The target is a TIGR02594 family protein from Bacteroidota.

Target sequence: MNRAIEIGLSQIGIKEIRGRKDNPEVIKYFTEIGFDGGKFKDETAWCSAFVNWCCKKAGLEISGKLTARSWLKMGESVHSAPRLGDIVVLWREDIESWKGHVGFFVRKDKNWIWILGGNQNNEVKIKAYPQSRLLDFRRL

Starting minibinder sequence: SEQEARDEAATERSVAAAAKIYRGMNPSQLRAEIERLEREYQKALAKFIKAKSPEKKRKYANEMIRLAMKIRIARQLLKEKLRRLAQ

Modelled complex:
């Protein structure tokens, strides 16, 4: 188990707090990677901030960007043989858009990819996604 | 690694066995099983946070992963069975 996903697993349960503008535990994912955390709102997509934060804490390279698809240029593609802790990038809304989702690989079967990520139902958790949403698996 | 492969195989077997059992449960049984699994998940998380050795951290991480997969399967089956009852 690599260090980044180990750090990510320790964060399970951290979530946006409905009715509050910010949760300090979510804001830290932005501020500790060099972004101004004081103005982020709960609806801000934080999946990339979470992955950047975990990788930084693990001493790995980071994309340094809040877009999920920034991770498509990080490390090396391992699309045929992902392992626990590799980075998973998914498309969102349209395969051709800038929008996406990013997290850490946990498991896959022929229908599903299991991902540890932030902003999965507004929370750090393990969640399954359809294989059809995959853009790539990246290994740092 | 060899250990990661063993852990993955053990997870696959455990989840498949659970799925077989859950398919035979009624909604009341599935609800009770989901609650039990969620309690075990929280216990595994607490143990993971407190664990200091890499070996113990791996053990509890694998337990959490296994439990998350079982919970999703049980919830999907519950949703499907309730949908059929509503027809």
């Amino acid at each position: 188990m690599n260090r980044a996903i180990e750090i990510g697993l320790s964060q399970i349960g951290i979530k946006e707090i409905r009715g509050r503008k910010d949760n300090p535990e979510v804001i830290k994912y932005f501020t500790e990677i060099g972004f101004d955390g004081g103005k982020f709102k709960d609806e801000t997509a934080w999946c990339s901030a979470f992955v950047n934060w975990c990788c930084k804490k693990a001493g790995l390279e980071i994309s340094g960007k809040l877009t999920a698809r920034s991770w498509l240029k990080m490390g090396e593609s391992v699309h045929s043989a992902p392992r626990l802790g590799d980075i998973v990038v998914l498309w969102r809304e349209d395969i051709e858009s800038w929008k996406g989702h990013v997290g850490f690989f946990v498991r896959k079967d022929k229908n599903w990819i299991w991902i540890l990520g932030g902003n999965q139902n507004n929370e750090v958790k393990i969640k399954a996604y359809p294989q059809s949403r995959l853009l790539d698996f990246r290994r740092l | 690694s060899e250990q990661e492969a063993r852990d993955e195989a053990a997870t696959e077997r455990s989840v498949a066995a659970a799925a077989k059992i859950y398919r035979g449960m009624n909604p009341s049984q599935l609800r009770a099983e989901i609650e039990r699994l969620e309690r075990e998940y929280q216990k595994a998380l607490a143990k993971f946070i407190k664990a200091k050795s890499p070996e113990k951290k791996r053990k509890y991480a694998n337990e959490m992963i296994r439990l998350a997969m079982k919970i999703r399967i049980a919830r999907q089956l519950l949703k499907e069975k309730l949908r059929r009852l509503a027809q």

Every structure and outcome below reflects a computational prediction of the interface, not a laboratory measurement.

## Mutant 1: position 69

Binder methionine 69, which rests against target Trp114 from helix 3, is mutated to phenylalanine. The sequence containing this mutation is predicted to bind far more loosely and is set aside. No reliable binding pose emerges, so the cause is uncertain, but a rigid ring may not fit where flexible methionine does.

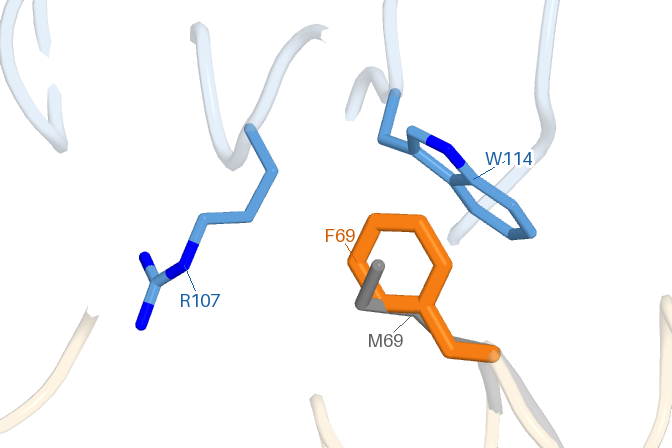
Methionine 69 to phenylalanine, overlaid on the earlier pose near target Arg107 and Trp114, with the old side chain gray, the new one orange and target residues blue. The close-ups each come from a single predicted structure, whose polar contacts are dashed; the text counts only contacts that most of the models share.

## Mutant 2: positions 8 and 65

This mutant takes glutamate 8 to phenylalanine in helix 1 and isoleucine 65 to leucine in helix 3. Both original residues touch target Arg107, and Ile65 also meets target Val106. Versus the working design, the mutant is probably the weaker binder, and it is dropped. It cannot be placed confidently on the target, and neither mutation can be blamed alone.

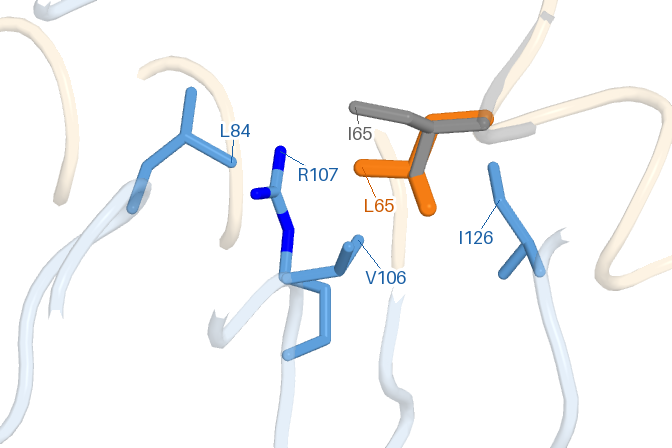
Isoleucine 65 to leucine, overlaid on the earlier pose near target Leu84, Val106, Arg107 and Ile126.

## Mutant 3: positions 68 and 72

Helix 3 receives alanine 68 to leucine and arginine 72 to histidine. Ala68 lies against target Ile126, and Arg72 against target Trp114 and Ala128. Following these mutations, the binder is predicted to bind more strongly, and it becomes the working design.

Leu68 spans target Ile12 and Ile126, while His72 meets target Trp114 and Lys127. The binder shifts, giving its Ile65 and Met69 new contacts while its Glu8, Leu45 and Phe48 lose some. Fuller coverage of a hydrophobic patch by leucine is a plausible benefit, although either mutation could be responsible.

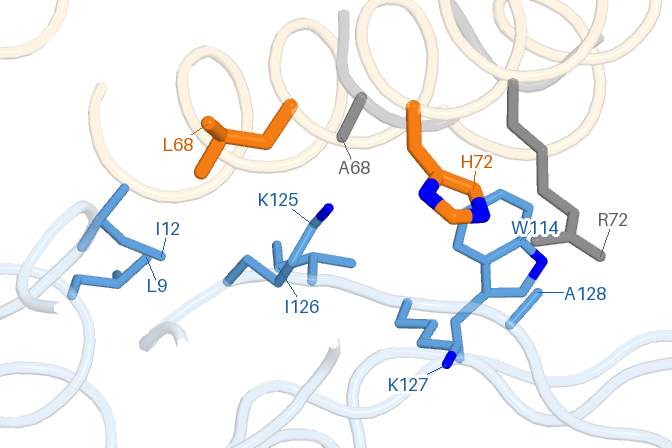
Alanine 68 to leucine and arginine 72 to histidine, with target residues including Ile12, Trp114, Ile126 and Lys127.

## Mutant 4: positions 62 and 68

The mutations are asparagine 62 to valine and leucine 68 to methionine, both in helix 3. Asn62 grazes target Leu84, and Leu68 contacts target Ile12 and Ile126. Predicted binding is down, so neither is kept. Met68 retains both partners, while Val62 has no lasting contact. These small differences do not explain the decline.

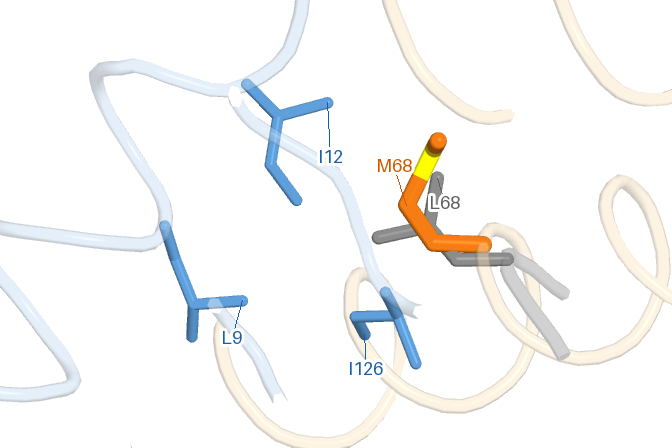
Leucine 68 to methionine beside target Leu9, Ile12 and Ile126.

## Mutant 5: position 73

Isoleucine 73, which leans on target Trp114 from helix 3, is mutated to methionine. According to the prediction, this makes the binder better at holding the target, and Met73 is carried forward.

Methionine itself makes no steady contact. Instead the binder moves, restoring the contacts of its Glu8, Leu45 and Phe48 with target Arg107, Ile12 and Leu9, respectively, while giving up some along helix 3. Removing a branched side chain may let the helices settle more favorably.

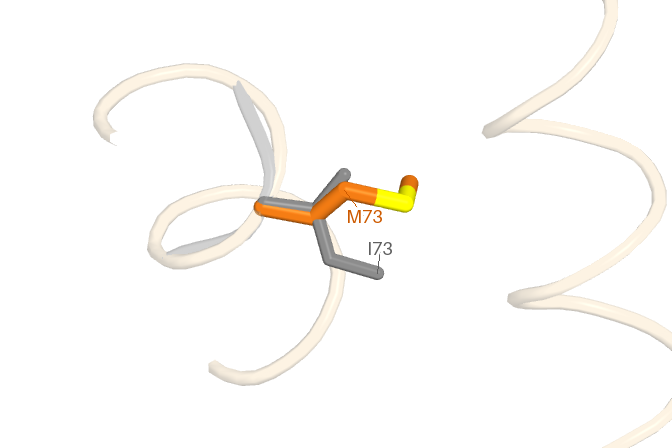
Isoleucine 73 to methionine, with the old binder overlaid on the new pose and no target residue near enough to draw.

## Mutant 6: positions 65 and 69

Isoleucine 65 to tyrosine is paired with methionine 69 to valine. Ile65 sits against target Val106 and Arg107, and Met69 against target Arg107 and Trp114. The resulting sequence is expected to bind much more loosely and is discarded. No dependable pose is found. Tyrosine may be too bulky or valine too short, but their effects cannot be separated.

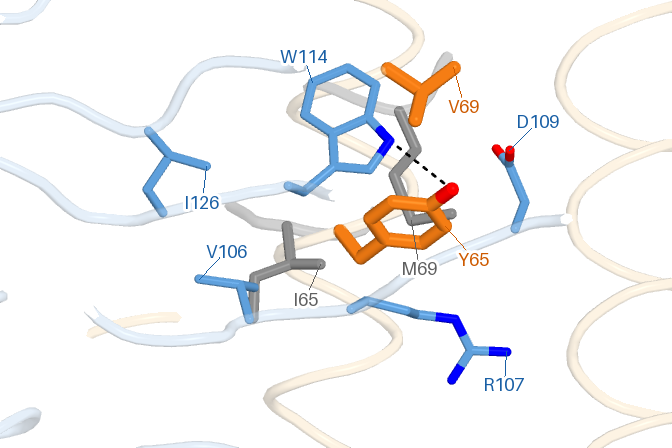
Isoleucine 65 to tyrosine and methionine 69 to valine, with target residues including Val106, Arg107 and Trp114.

## Mutant 7: position 4

Glutamate 4 in helix 1, which only brushes target Arg83 and Leu84, is mutated to arginine. Versus the working design, this is predicted to be a far weaker binder, and it is not kept. Arg4 presses against target Arg83, and binder Asn62 loses a hydrogen bond to target Arg107. Repulsion between the neighboring positive charges is the likely cause.

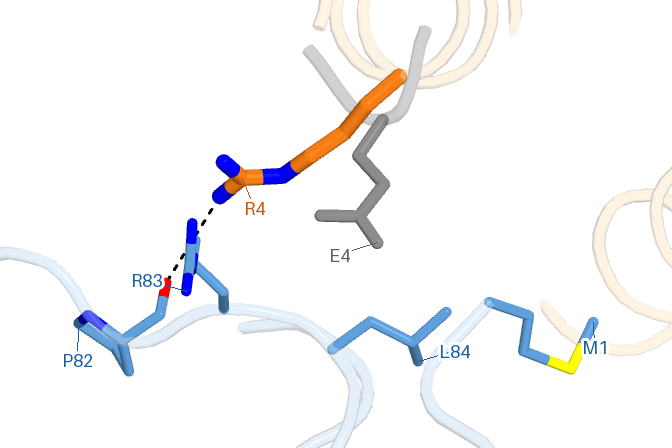
Glutamate 4 to arginine near target Met1, Pro82, Arg83 and Leu84.

## Mutant 8: positions 8 and 72

Glutamate 8 to tyrosine accompanies histidine 72 to isoleucine. Glu8 touches target Arg107. In the current pose, His72 nestles among target Trp112, Trp114 and Ala128 and hydrogen-bonds to Trp112. Following these mutations, modelled binding is much weaker, and both are dropped. The complex has no convincing pose. Isoleucine cannot supply the side-chain hydrogen bond, though the ring at position 8 may also contribute.

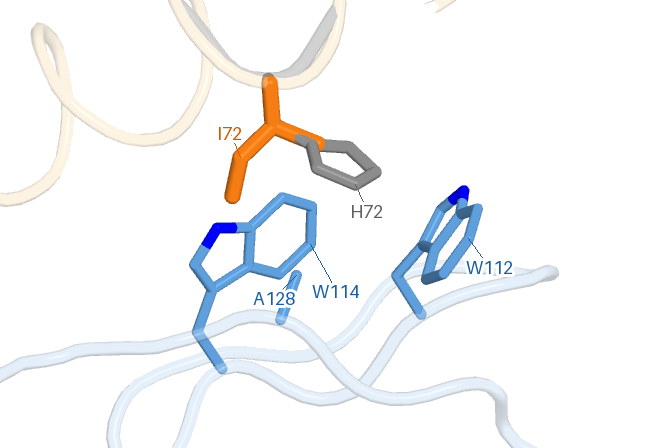
Histidine 72 to isoleucine, overlaid on the earlier pose near target Trp112, Trp114 and Ala128.

## Mutant 9: position 72

Histidine 72, with the same contacts to target Trp112, Trp114 and Ala128, is mutated alone to tryptophan. Computed binding is sharply down, so histidine stays.

Trp72 still meets target Trp114 and Ala128 but loses Trp112 altogether. The binder shifts, making new contacts with target Leu9 and Ser10 while surrendering those restored in mutant 5. The site appears to suit a compact polar ring that can pack and hydrogen-bond at once.

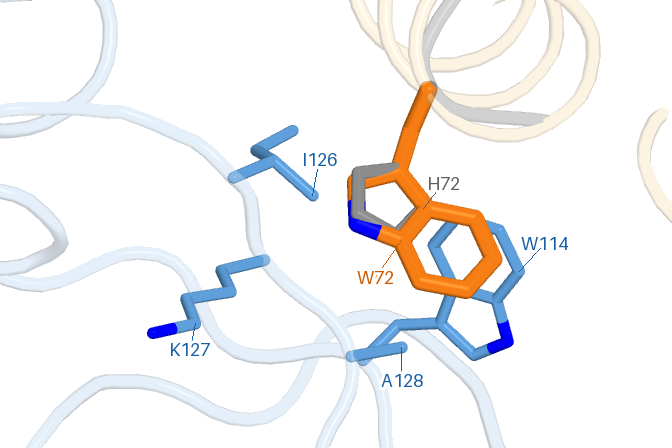
Histidine 72 to tryptophan near target Trp114, Ile126, Lys127 and Ala128, with the old binder overlaid on the new pose.

## Mutant 10: positions 57 and 76

Helix 3 receives lysine 57 to leucine and glutamine 76 to lysine. Lys57 lies against target Glu6, and Gln76 skims target Trp112. According to the prediction, the pair makes the binder far worse at holding the target, and it is rejected. No trustworthy pose remains. Losing a positive charge beside target Glu6 could matter, but so could the new lysine.

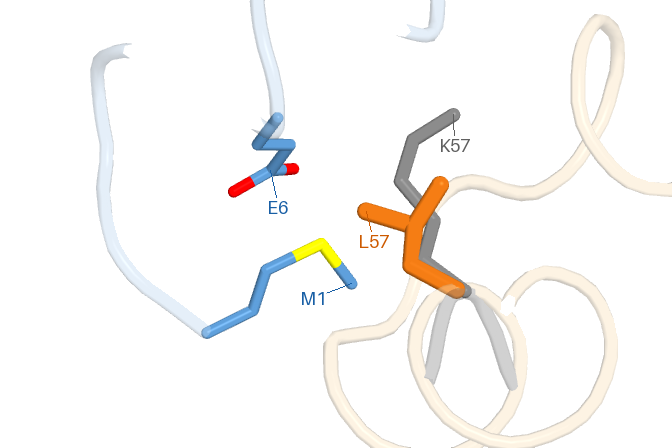
Lysine 57 to leucine, overlaid on the earlier pose near target Met1 and Glu6.

## Mutant 11: position 61

Alanine 61 in helix 3, which scarcely reaches target Met1 and Leu9, is mutated to phenylalanine. This sequence is predicted to bind more tightly and becomes the working design.

The ring packs against target Met1, Leu9 and Leu84, probably filling a hydrophobic space that alanine leaves open. Burying this surface apparently outweighs the contacts that binder Asn62, Ile65 and Met69 lose with target Arg107.

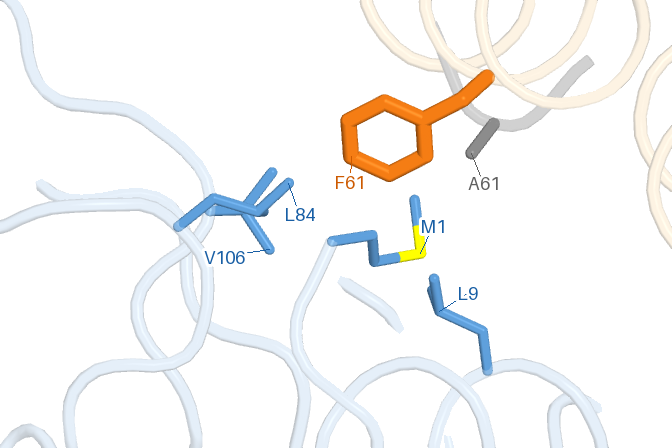
Alanine 61 to phenylalanine among target Met1, Leu9, Leu84 and Val106.

## Mutant 12: position 4

Glutamate 4 to arginine recurs, now in a design where Glu4 has no steady target contact. Versus the working design, the mutant is probably an equally good binder, and it is not adopted.

Arg4 also stays clear of the target. Contacts gained elsewhere, including a salt bridge from binder Glu12 to target Arg107, bring no evident advantage. Comparison with mutant 7 suggests that the charge is costly only when held close to target Arg83.

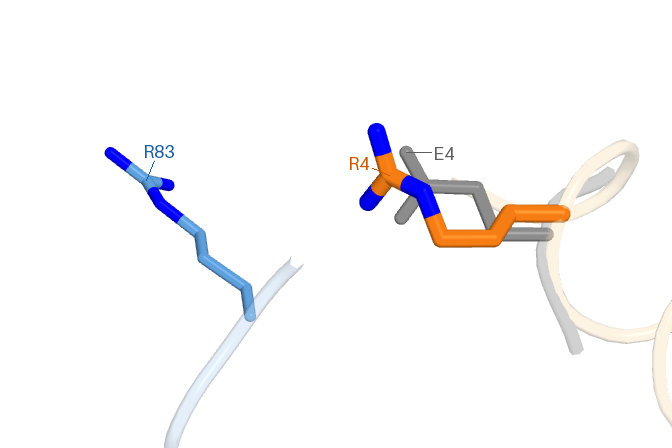
Glutamate 4 to arginine, shown with target Arg83.

## Mutant 13: positions 45 and 57

Leucine 45 to valine in helix 2 is combined with lysine 57 to arginine. Leu45 contacts target Ile12, and Lys57 now only grazes target Glu6. Following these mutations, the binder is expected to bind about as strongly as before, so the working design stands. Val45 still reaches target Ile12, and Arg57 forms a salt bridge with target Glu6. Both preserve their position's chemistry, which may explain the tolerance.

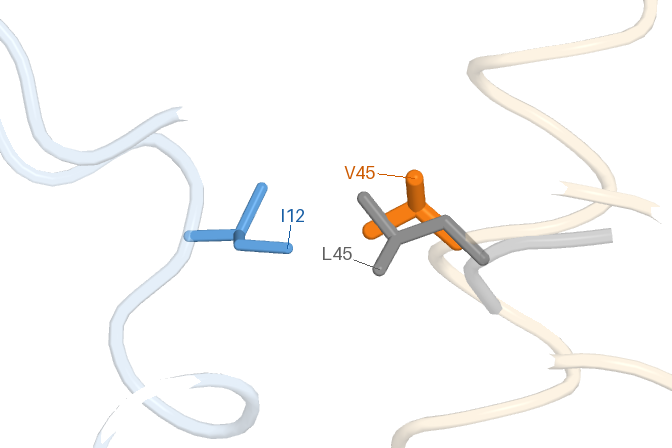
Leucine 45 to valine beside target Ile12.

## Mutant 14: position 65

Isoleucine 65, currently resting on target Val106, is mutated alone to leucine. Predicted binding is essentially flat, and isoleucine remains. Leu65 touches target Val106 and Arg107, and binder Leu68 gains target Trp114. Either aliphatic shape seems to fit, which points toward Phe8 as the liability in mutant 2, although that background differs.

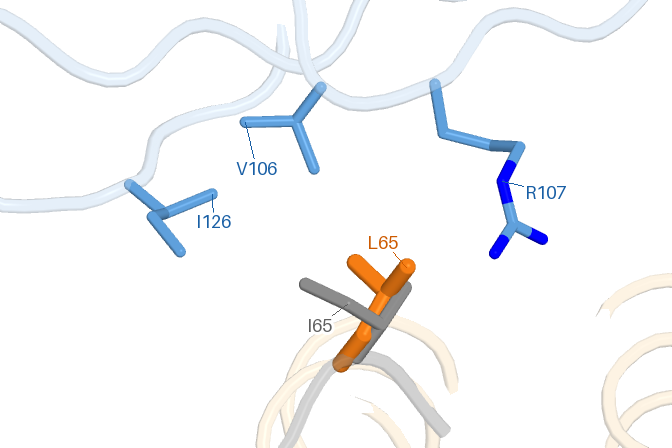
Isoleucine 65 to leucine near target Val106, Arg107 and Ile126.

## Mutant 15: positions 12 and 49

The binder receives glutamate 12 to aspartate in helix 1 and isoleucine 49 to lysine in helix 2. Neither original residue touches the target consistently. According to the prediction, the pair makes the binder better at holding the target, and both are carried forward.

Asp12 forms a salt bridge with target Arg107. Lys49 lies along target Ser10 and hydrogen-bonds to the backbone of target Ile12. Binder Lys57 gains a salt bridge with target Glu6, and binder Ile65 and Met69 regain target Arg107. Polar pairing around the hydrophobic center probably helps, though each mutation's share is unknown.

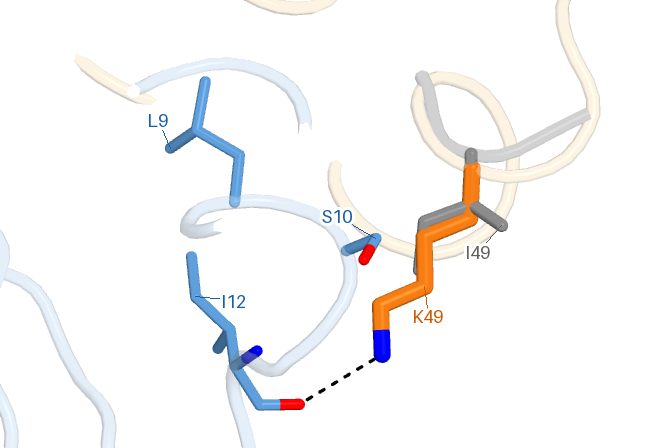
Isoleucine 49 to lysine beside target Leu9, Ser10 and Ile12.

## Mutant 16: positions 48 and 65

Phenylalanine 48 to tyrosine in helix 2 accompanies isoleucine 65 to leucine. Phe48 contacts target Met1 and Leu9, and Ile65 contacts target Val106 and Arg107. The sequence is predicted to bind with roughly unchanged tightness and is not retained.

Tyr48 keeps only target Leu9, while Leu65 keeps both partners. Binder Phe61 gains target Val106, but Lys57 and Met69 release target Glu6 and Arg107, respectively. The gains and losses may offset one another.

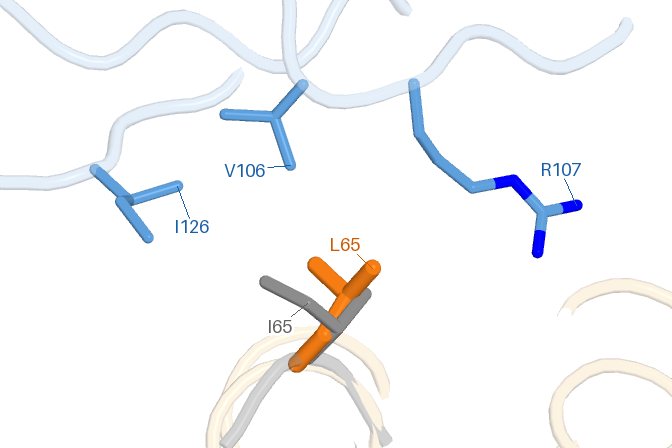
Isoleucine 65 to leucine, shown with target Val106, Arg107 and Ile126.

## Mutant 17: positions 8 and 11

Helix 1 receives glutamate 8 to aspartate and threonine 11 to tyrosine. Glu8 rests on target Arg107, which Thr11 only brushes. Versus the working design, this mutant is probably the weaker binder, and it is dropped.

Asp8 adds a salt bridge with target Arg107, and Tyr11 remains marginal, but binder Lys57 loses target Glu6. Mutant 16 tolerates that same loss, so the contacts do not fully explain the result.

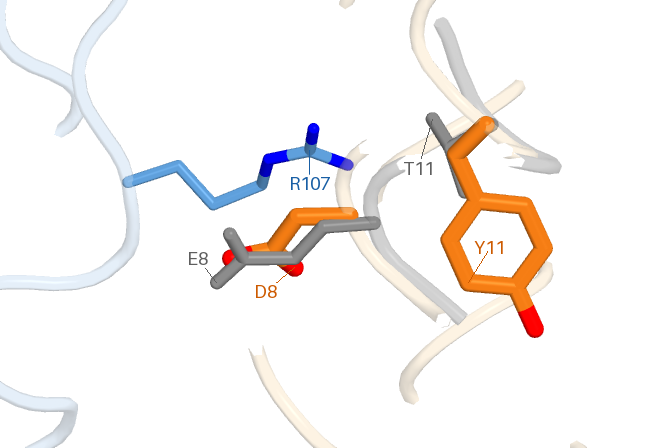
Glutamate 8 to aspartate and threonine 11 to tyrosine near target Arg107.

## What the target favors

The best design is mutant 15, which is predicted to bind far better than the start. It carries Asp12, Lys49, Phe61, Leu68, His72 and Met73.

Final sequence: SEQEARDEAATDRSVAAAAKIYRGMNPSQLRAEIERLEREYQKALAKFKKAKSPEKKRKYFNEMIRLLMKIHMARQLLKEKLRRLAQ

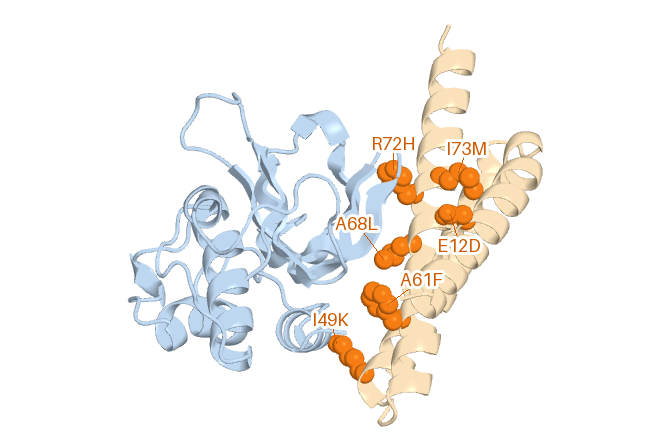
The final complex, with the target pale blue, the binder pale orange and side chains that differ from the start as orange spheres.

The predictions favor a hydrophobic face on binder helix 3: phenylalanine at 61 against target Met1, Leu9 and Leu84, isoleucine or leucine at 65 against target Val106, leucine at 68 against target Ile126, and flexible methionine at 69 against target Trp114. Histidine is preferred at 72, where it hydrogen-bonds to target Trp112, and methionine is preferred to isoleucine at 73. On helix 2, Leu45 and Phe48 extend the nonpolar face over target Ile12 and Leu9.

Around this face, the favored design offers polar partners: aspartate at 12 for target Arg107, lysine at 49 for the backbone of target Ile12, and a positive side chain at 57 for target Glu6. The predictions argue against phenylalanine at 69, tryptophan at 72 and a positive charge held close to target Arg83. Aromatic residues at 8 and 65 are also suspect, although they appear only alongside other mutations.